# Antibody Fv designs against a DUF2007 domain

The target is a DUF2007 domain-containing protein from Eubacteriales, and the sequence used may be a single domain of it.

Target sequence: MDKLVTLRTFFDATEAHIIKSLLESEGIKAHLLDEHSATYVYSPITIGGIRLVVHQSDIEAAKEILSSMD

Starting Fv: VH: QVQLVQSGAEVKKPGASVKVSCKASGYSNLYRYINWVRQAPGQGLEWMGWIFPKLGIINYAQKVQGRVTMTADTSTSTAYMDLRSLRSDDTAVYYCARYSLAFFITGSDYDFVWGQGTTVTVSS VL: DIVMTQTPLSLSVTPGQPASISCKSSQSLVYSDGRSALYWYLQKPGQPPQLLIYEVSNRASGVPDRFSGSGSGTDFTLKISRVEAEDVGIYYCMQTMFAPYTFGQGTKVEIK

Predicted starting complex, target first:
Amino acid sequence: MDKLVTLRTFFDATEAHIIKSLLESEGIKAHLLDEHSATYVYSPITIGGIRLVVHQSDIEAAKEILSSMD
Amino acid sequence: QVQLVQSGAEVKKPGASVKVSCKASGYSNLYRYINWVRQAPGQGLEWMGWIFPKLGIINYAQKVQGRVTMTADTSTSTAYMDLRSLRSDDTAVYYCARYSLAFFITGSDYDFVWGQGTTVTVSS
Amino acid sequence: DIVMTQTPLSLSVTPGQPASISCKSSQSLVYSDGRSALYWYLQKPGQPPQLLIYEVSNRASGVPDRFSGSGSGTDFTLKISRVEAEDVGIYYCMQTMFAPYTFGQGTKVEIK
Repeated sequence: MDKLVTLRTFFDATEAHIIKSLLESEGIKAHLLDEHSATYVYSPITIGGIRLVVHQSDIEAAKEILSSMD
Repeated sequence: QVQLVQSGAEVKKPGASVKVSCKASGYSNLYRYINWVRQAPGQGLEWMGWIFPKLGIINYAQKVQGRVTMTADTSTSTAYMDLRSLRSDDTAVYYCARYSLAFFITGSDYDFVWGQGTTVTVSS
Repeated sequence: DIVMTQTPLSLSVTPGQPASISCKSSQSLVYSDGRSALYWYLQKPGQPPQLLIYEVSNRASGVPDRFSGSGSGTDFTLKISRVEAEDVGIYYCMQTMFAPYTFGQGTKVEIK
């Protein structure tokens, strides 16, 4: 079905939140999860990696949007 | 070939405010951090914060929080740093510096450009 | 705050001789993917800082290959294989892993 898939892993929480916000500004729902779990990241400081995830149906649109902002 | 051009030198009295501008030429600052860093005479570099102009997200260094406002005018590719309630120890050269998000750097394209600096002198 | 400690603070070098600058951070700067947000800048007299090395060991565009960076974790080194007159200035390391971003105290390199 329309499961959440990882677009990118970040190790800087601030950048992860910025990229999430950029996608949301273009209508793509995105979430930040702990690298090895489904736990949401609510802090700008994390111990491990941060997964930016989008719905599988949005993955190509998300990639296209981000490439246009480069 | 991005260049950051800053506004000219300022002389201020204690208690006044100063607003330094930083204009990008060549490329937009829209999807780039604009950092502000100062250097007191004969001293090292001190980070003051950054703004991400597209989203208006700001991160102030705690030491200047409450006295500084960072803004950006995306239509003119210009960032601003407004420092209020000036003290003599705010005398410094103020730099803007452009820094790319790591996400947008693929391969070797790093974007670390500094403005020429703006000297602010606070004296009674 | 992450404290960045440079040694030496001053260095007088005969032209053509090597120079080495140490930068130590109060916390590890290594991400779980092995990258480190550690940068080297040169501030020549009367100029803004300019980037020499990004992410520990990568030379910025236009930086001569006599400059090299190395290290990991908390210990980082900038080396100049043969110092030239144009290399005079103050060298800073900087970390951007955690806000506030912090610089070392600087190492002044002079020609003797």

The site centers on a target helix carrying T14, E15, I18, I19, S21 and L22. Beside it lie R8 and F10 on a strand, F11 and D12 in the loop before the helix, a loop containing I45 to G49, and M69 and D70 at the end of the chain. The binder's residues are labeled VH or VL and numbered sequentially along each chain, while residues without a chain label belong to the target. All structures and outcomes here are computed, and none has been measured.

1. The first design makes the edits VH R32->P/F52->Q. VH R32, in CDR-H1, grazes target M69 and D70, while VH F52, in CDR-H2, rests on I18 and L22. The pair is computed to be unfavorable, and the starting Fv is kept. No reliable pose emerges. Glutamine may be too polar for the aliphatic face of the helix, or proline may distort CDR-H1.

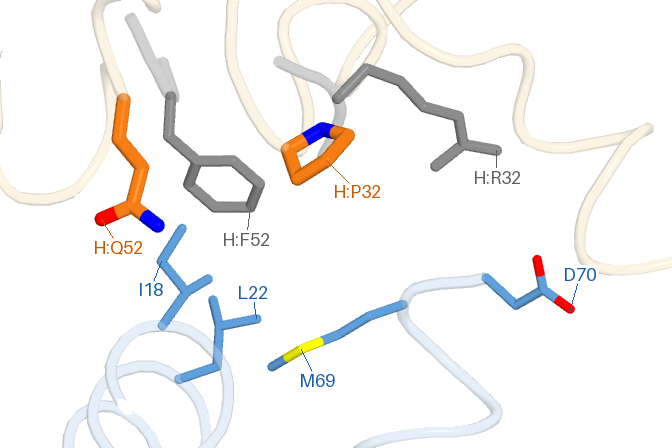
VH R32->P/F52->Q overlaid on the earlier pose near target I18, L22, M69 and D70, with old side chains gray, new ones orange and target residues blue. These views use one predicted model apiece and draw its polar contacts as dashes; a bond that most other predictions lack is treated as absent in the text.

2. Next come VH F104->I and VL D33->N. VH F104, in CDR-H3, lies against target I19, M69 and D70, and VL D33, in CDR-L1, against F11. The result is a predicted gain, and both edits are carried forward. VH I104 touches only M69, and VL N33 stays on F11. New hydrogen bonds join VH R32 to the M69 backbone and VL Y31 to D12, although CDR-H2 gives up some packing on the helix. Removing a negative charge near an acidic target may help, but the two edits cannot be separated here.

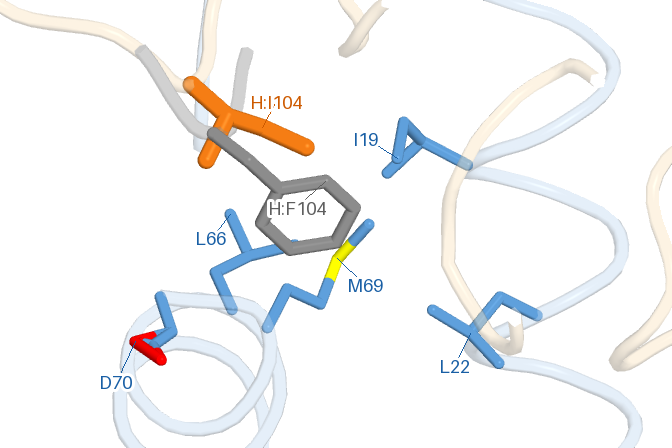
VH F104->I with target I19, L22, L66, M69 and D70.

3. VL N33->P replaces the asparagine that now sits against target F11. A large loss is predicted, and asparagine stays. The complex has no dependable pose, perhaps because proline restricts the backbone and removes an amide hydrogen that CDR-L1 needs for its shape.

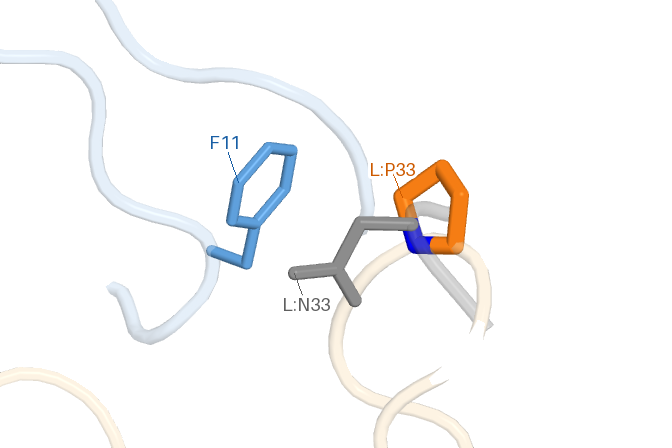
VL N33->P superimposed on the earlier pose beside target F11.

4. Both edits in VH S28->N/Y33->F fall in CDR-H1. VH S28 has no persistent contact with the target, whereas VH Y33 meets T14, E15 and I18. This design is computed to be favorable and becomes the best design so far. VH N28 likewise makes no lasting contact. VH F33 keeps T14 and I18 but leaves E15, and VH I57 comes to rest on I18. A ring without a hydroxyl plausibly suits this largely nonpolar spot, though an indirect contribution from VH N28 remains possible.

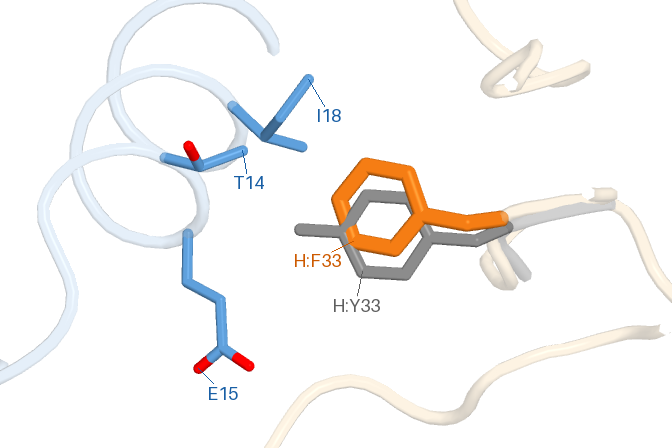
VH Y33->F with target T14, E15 and I18.

5. VH R32->Y/A102->K alters an arginine that brushes target M69 and a CDR-H3 alanine that makes a backbone hydrogen bond to E15. The combination is computed to be strongly unfavorable and is dropped. With no trustworthy pose to inspect, this design alone cannot show whether the new ring, the longer charged side chain or their pairing is responsible.

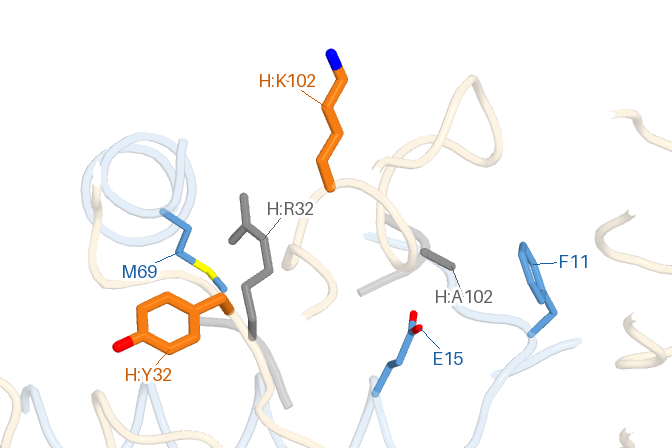
VH R32->Y/A102->K placed on the earlier pose with target F11, E15 and M69.

6. In VH F52->I/I104->V, two hydrophobic side chains shrink. The first contacts target I18, and the second M69. The predicted loss is large, so neither edit is kept. The Fv cannot be placed with any certainty. Smaller, branched side chains may leave gaps against the target, which suggests that shape matters as well as hydrophobicity. Both replacements of VH F52 accompany losses, but each comes with a second edit.

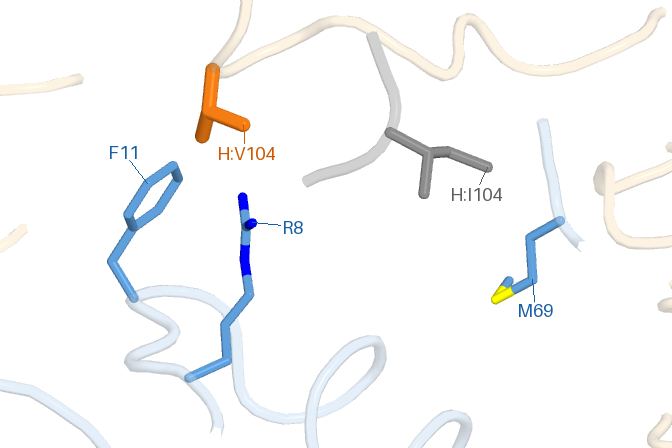
VH I104->V overlaid on the earlier pose with target R8, F11 and M69.

7. VL R35->F changes a CDR-L1 arginine that has no consistent contact with the target. It is computed to be highly unfavorable, and arginine remains. No convincing pose is found, and the contacts do not explain why. The positive charge may complement the acidic target from a distance, or the side chain may support its own loop.

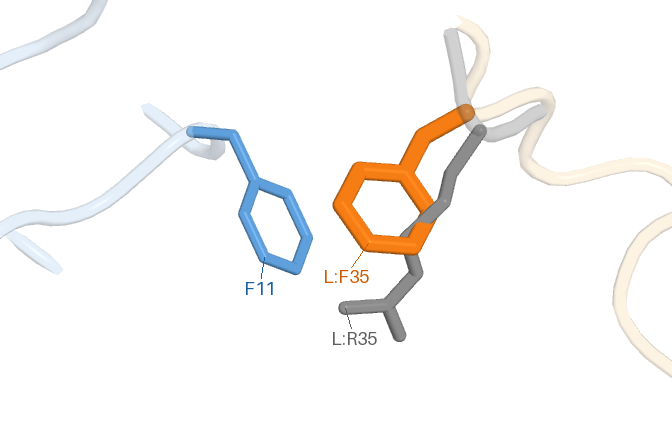
VL R35->F on the earlier pose near target F11.

8. VH Y31->W/K54->R enlarges two residues while keeping their general character. VH Y31 spans target L22 and M69, and VH K54, in CDR-H2, also leans on L22. The pair gives a large predicted loss and is set aside. The pose becomes uncertain, possibly because there is little room around L22 for an indole ring or a guanidinium group.

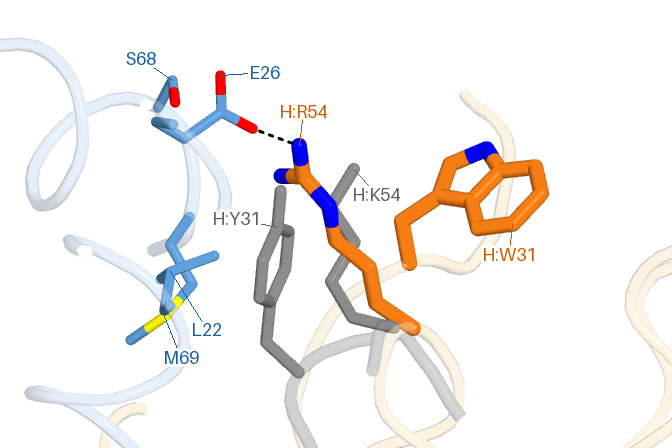
VH Y31->W/K54->R with target L22, E26, S68 and M69.

9. VL N33->D restores the starting residue at a position that contacts target F11. The prediction is a large loss, so asparagine is again retained. No reliable pose remains, even though aspartate was compatible with one in the starting Fv. Because the two side chains are nearly the same size, charge or hydrogen bonding is the likely difference, with a carboxylate perhaps repelled by target D12. This supports a role for asparagine in design 2, although the surrounding sequence has since changed.

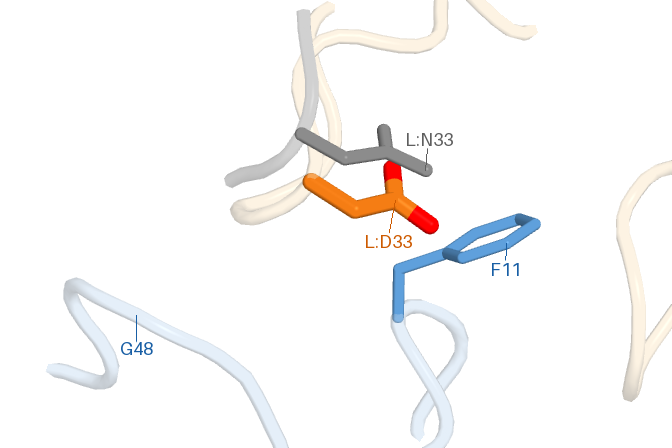
VL N33->D superimposed on the earlier pose with target F11 and G48.

10. VH Y31->I puts a branched aliphatic residue in place of the ring that lies across target L22 and M69. The edit is computed to be very unfavorable and is not adopted. The complex lacks a credible pose. Isoleucine is hydrophobic, but it probably has neither the reach nor the flat face to cover both target side chains.

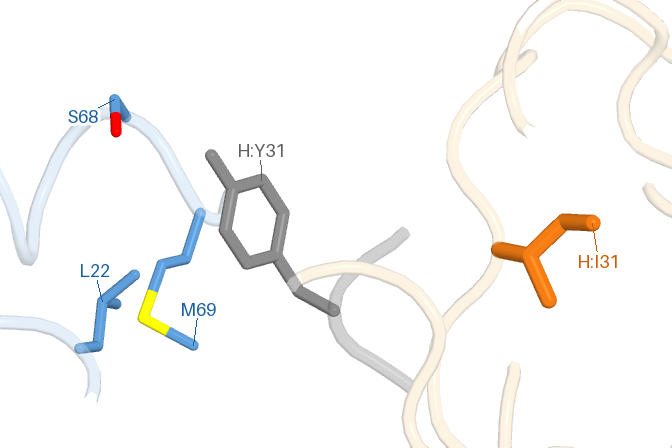
VH Y31->I overlaid on the earlier pose with target L22, S68 and M69.

11. VH Y31->S exchanges the same ring on target L22 and M69 for a small side chain that still carries a hydroxyl. Another large loss is predicted, and tyrosine stays. Again no pose is well defined. Taken with isoleucine and the paired tryptophan edit, this suggests that the position favors the particular size and shape of tyrosine.

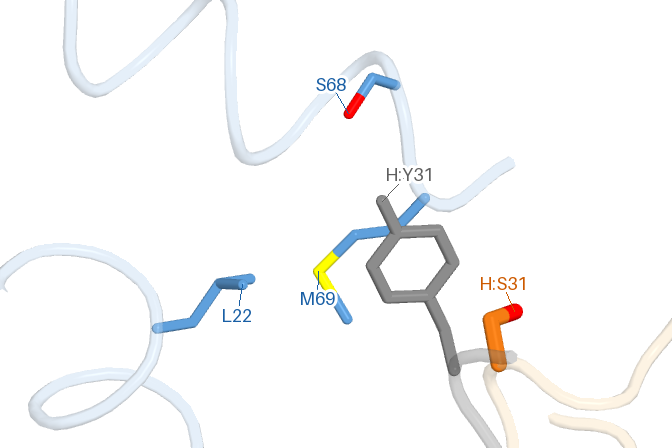
VH Y31->S placed on the earlier pose with target L22, S68 and M69.

12. This design combines VH F103->P with VL R35->Y. VH F103, in CDR-H3, nestles among target R8, F10, I19 and M69 and makes a backbone hydrogen bond to R8, while VL R35 has no stable contact. The predicted loss is severe, and both edits are discarded. No dependable pose results. Proline removes both the ring and a backbone hydrogen bond donor, but design 7 shows that an aromatic residue at VL 35 can be costly by itself, so either edit could suffice.

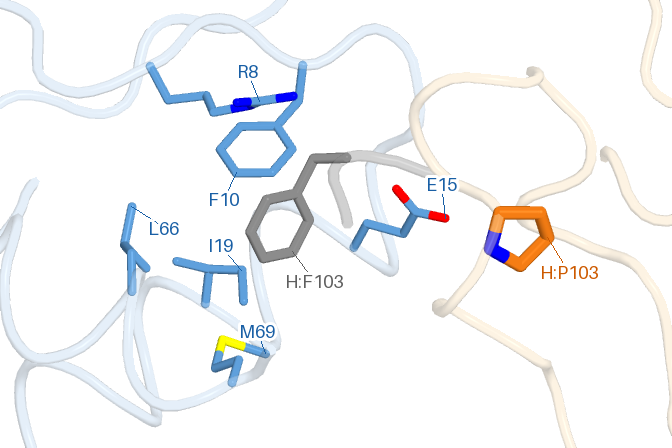
VH F103->P on the earlier pose with target R8, F10, E15, I19, L66 and M69.

13. VL S32->L/R35->S acts on CDR-L1 alone. VL S32 lightly touches target F11, I47, G48 and G49, and VL R35 makes no regular contact. Together the edits are computed to be strongly unfavorable, leaving the best design so far unchanged. The placement of the Fv is unresolved. Leucine may crowd the target's glycine loop, and the loss of arginine is again a candidate, since all three of its replacements accompany large losses.

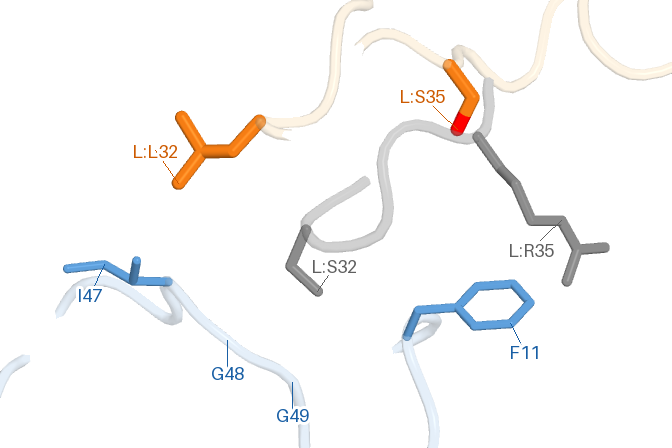
VL S32->L/R35->S overlaid on the earlier pose with target F11, I47, G48 and G49.

14. VH R32->T/L101->T installs threonine at two positions. VH R32 skims target M69, and VH L101, in CDR-H3, presses against E15. A large predicted loss follows, and the design is dropped. Without a reliable pose, the cause is open. Threonine may cover the side chain of E15 less well than leucine, or the arginine may matter more than its light contact implies.

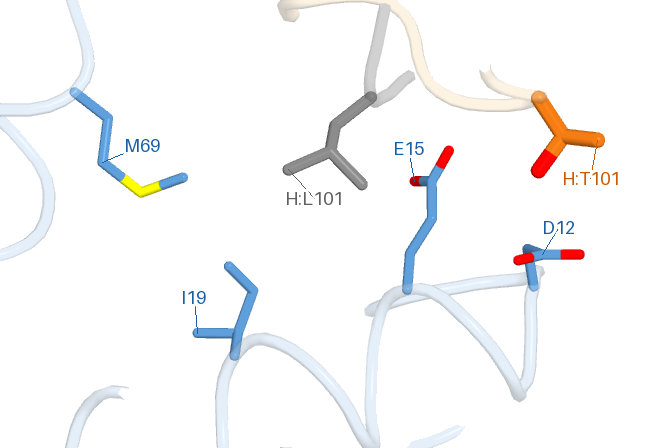
VH L101->T superimposed on the earlier pose with target D12, E15, I19 and M69.

15. VH A102->K now appears by itself, replacing the alanine whose backbone bonds to target E15. It is computed to be favorable and is carried forward. Lysine preserves that hydrogen bond, lies along F11 and E15, and forms salt bridges with D12 and E15. VH F103 adds packing on E15, while VH F33 loses T14. A long, positive side chain appears well matched to an aromatic ring flanked by acids. The loss in design 5 therefore probably comes from VH R32->Y, alone or in combination with the lysine.

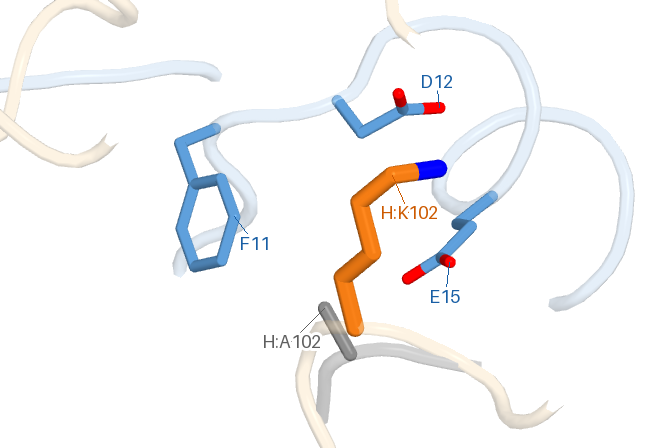
VH A102->K with target F11, D12 and E15.

16. VH S100->P changes a CDR-H3 serine that only just reaches target E15. The outcome is a predicted gain, and proline joins the best design so far. Its contact with E15 is equally faint, though VL F98 now rests on target I45. Direct contacts explain little here. Proline may steady CDR-H3 in a shape that presents the next few residues to the target.

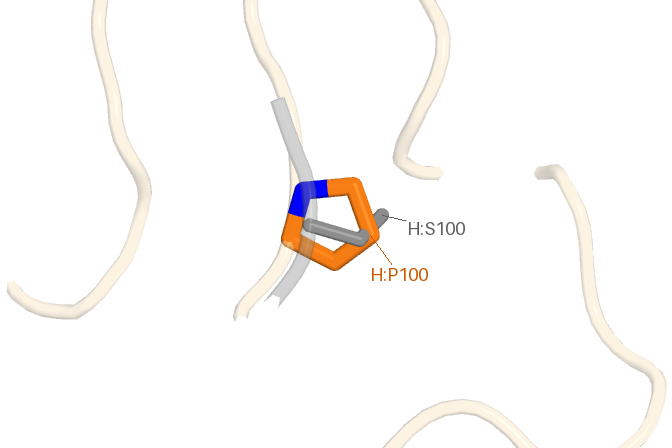
VH S100->P, with no target residue close enough to be drawn.

17. VH F103->Y and VL Y31->S are made together. VH F103 lies against target R8, F10, E15 and I19, with backbone hydrogen bonds to R8 and E15. VL Y31, in CDR-L1, covers F11 and D12 and donates a hydrogen bond to D12. The design is computed to be strongly unfavorable and is not kept. VH Y103 retains most of the packing and the bond to E15 but loses the bond to R8. VL S31 touches only F11. New contacts from VL A37 and VL M97 to F11, and from VH F33 to E15, evidently do not compensate. The lost hydrogen bonds are a plausible cause, though neither edit is isolated.

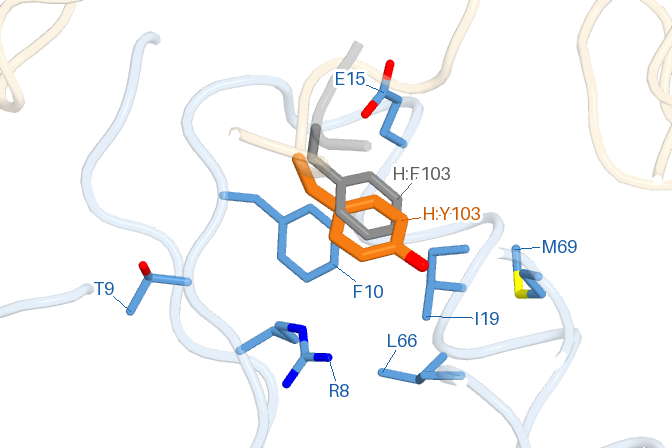
VH F103->Y with target R8, T9, F10, E15, I19, L66 and M69.

The best design overall is design 16, which carries VH S28->N/Y33->F/S100->P/A102->K/F104->I and VL D33->N. It shows a large predicted gain over the starting Fv, and its interface is modeled with confidence.

Final Fv: VH: QVQLVQSGAEVKKPGASVKVSCKASGYNNLYRFINWVRQAPGQGLEWMGWIFPKLGIINYAQKVQGRVTMTADTSTSTAYMDLRSLRSDDTAVYYCARYPLKFIITGSDYDFVWGQGTTVTVSS VL: DIVMTQTPLSLSVTPGQPASISCKSSQSLVYSNGRSALYWYLQKPGQPPQLLIYEVSNRASGVPDRFSGSGSGTDFTLKISRVEAEDVGIYYCMQTMFAPYTFGQGTKVEIK

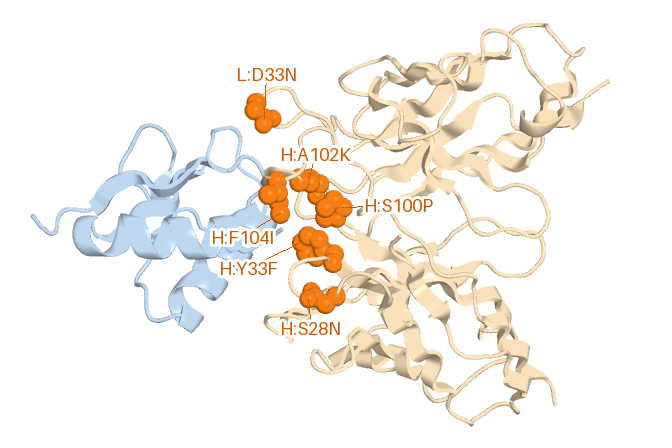
The whole final complex, with the target pale blue, the binder pale orange and the side chains that differ from the start as orange spheres.

The predictions favor a binder that pairs close nonpolar packing with positive charge near the target's acids. In CDR-H3, that means leucine at VH 101 against E15, lysine at VH 102 reaching over F11 to D12, and phenylalanine at VH 103 among R8, F10 and I19. Backbone hydrogen bonds to R8 and E15 hold this segment, with proline at VH 100 just before it.

Along the target helix, the favored design places VH Y31 across L22 and M69, VH F33 and VH F52 on I18, VH W50 on T14, and VH K54 and VH L55 on L22. On the other side, VL Y31 bonds to D12, a neutral amide at VL 33 meets F11, small VL S32 fits against G48, and VL F98 covers I45. Several of these choices are tested only in pairs or not at all.

The clearest edits to avoid are aspartate or proline at VL 33, smaller residues at VH 31, and phenylalanine at VL 35. The predictions also favor keeping the arginines at VH 32 and VL 35. Although VH R32 has little direct contact and VL R35 packs on F11 only in the final model, every design that replaces either one is computed to be unfavorable.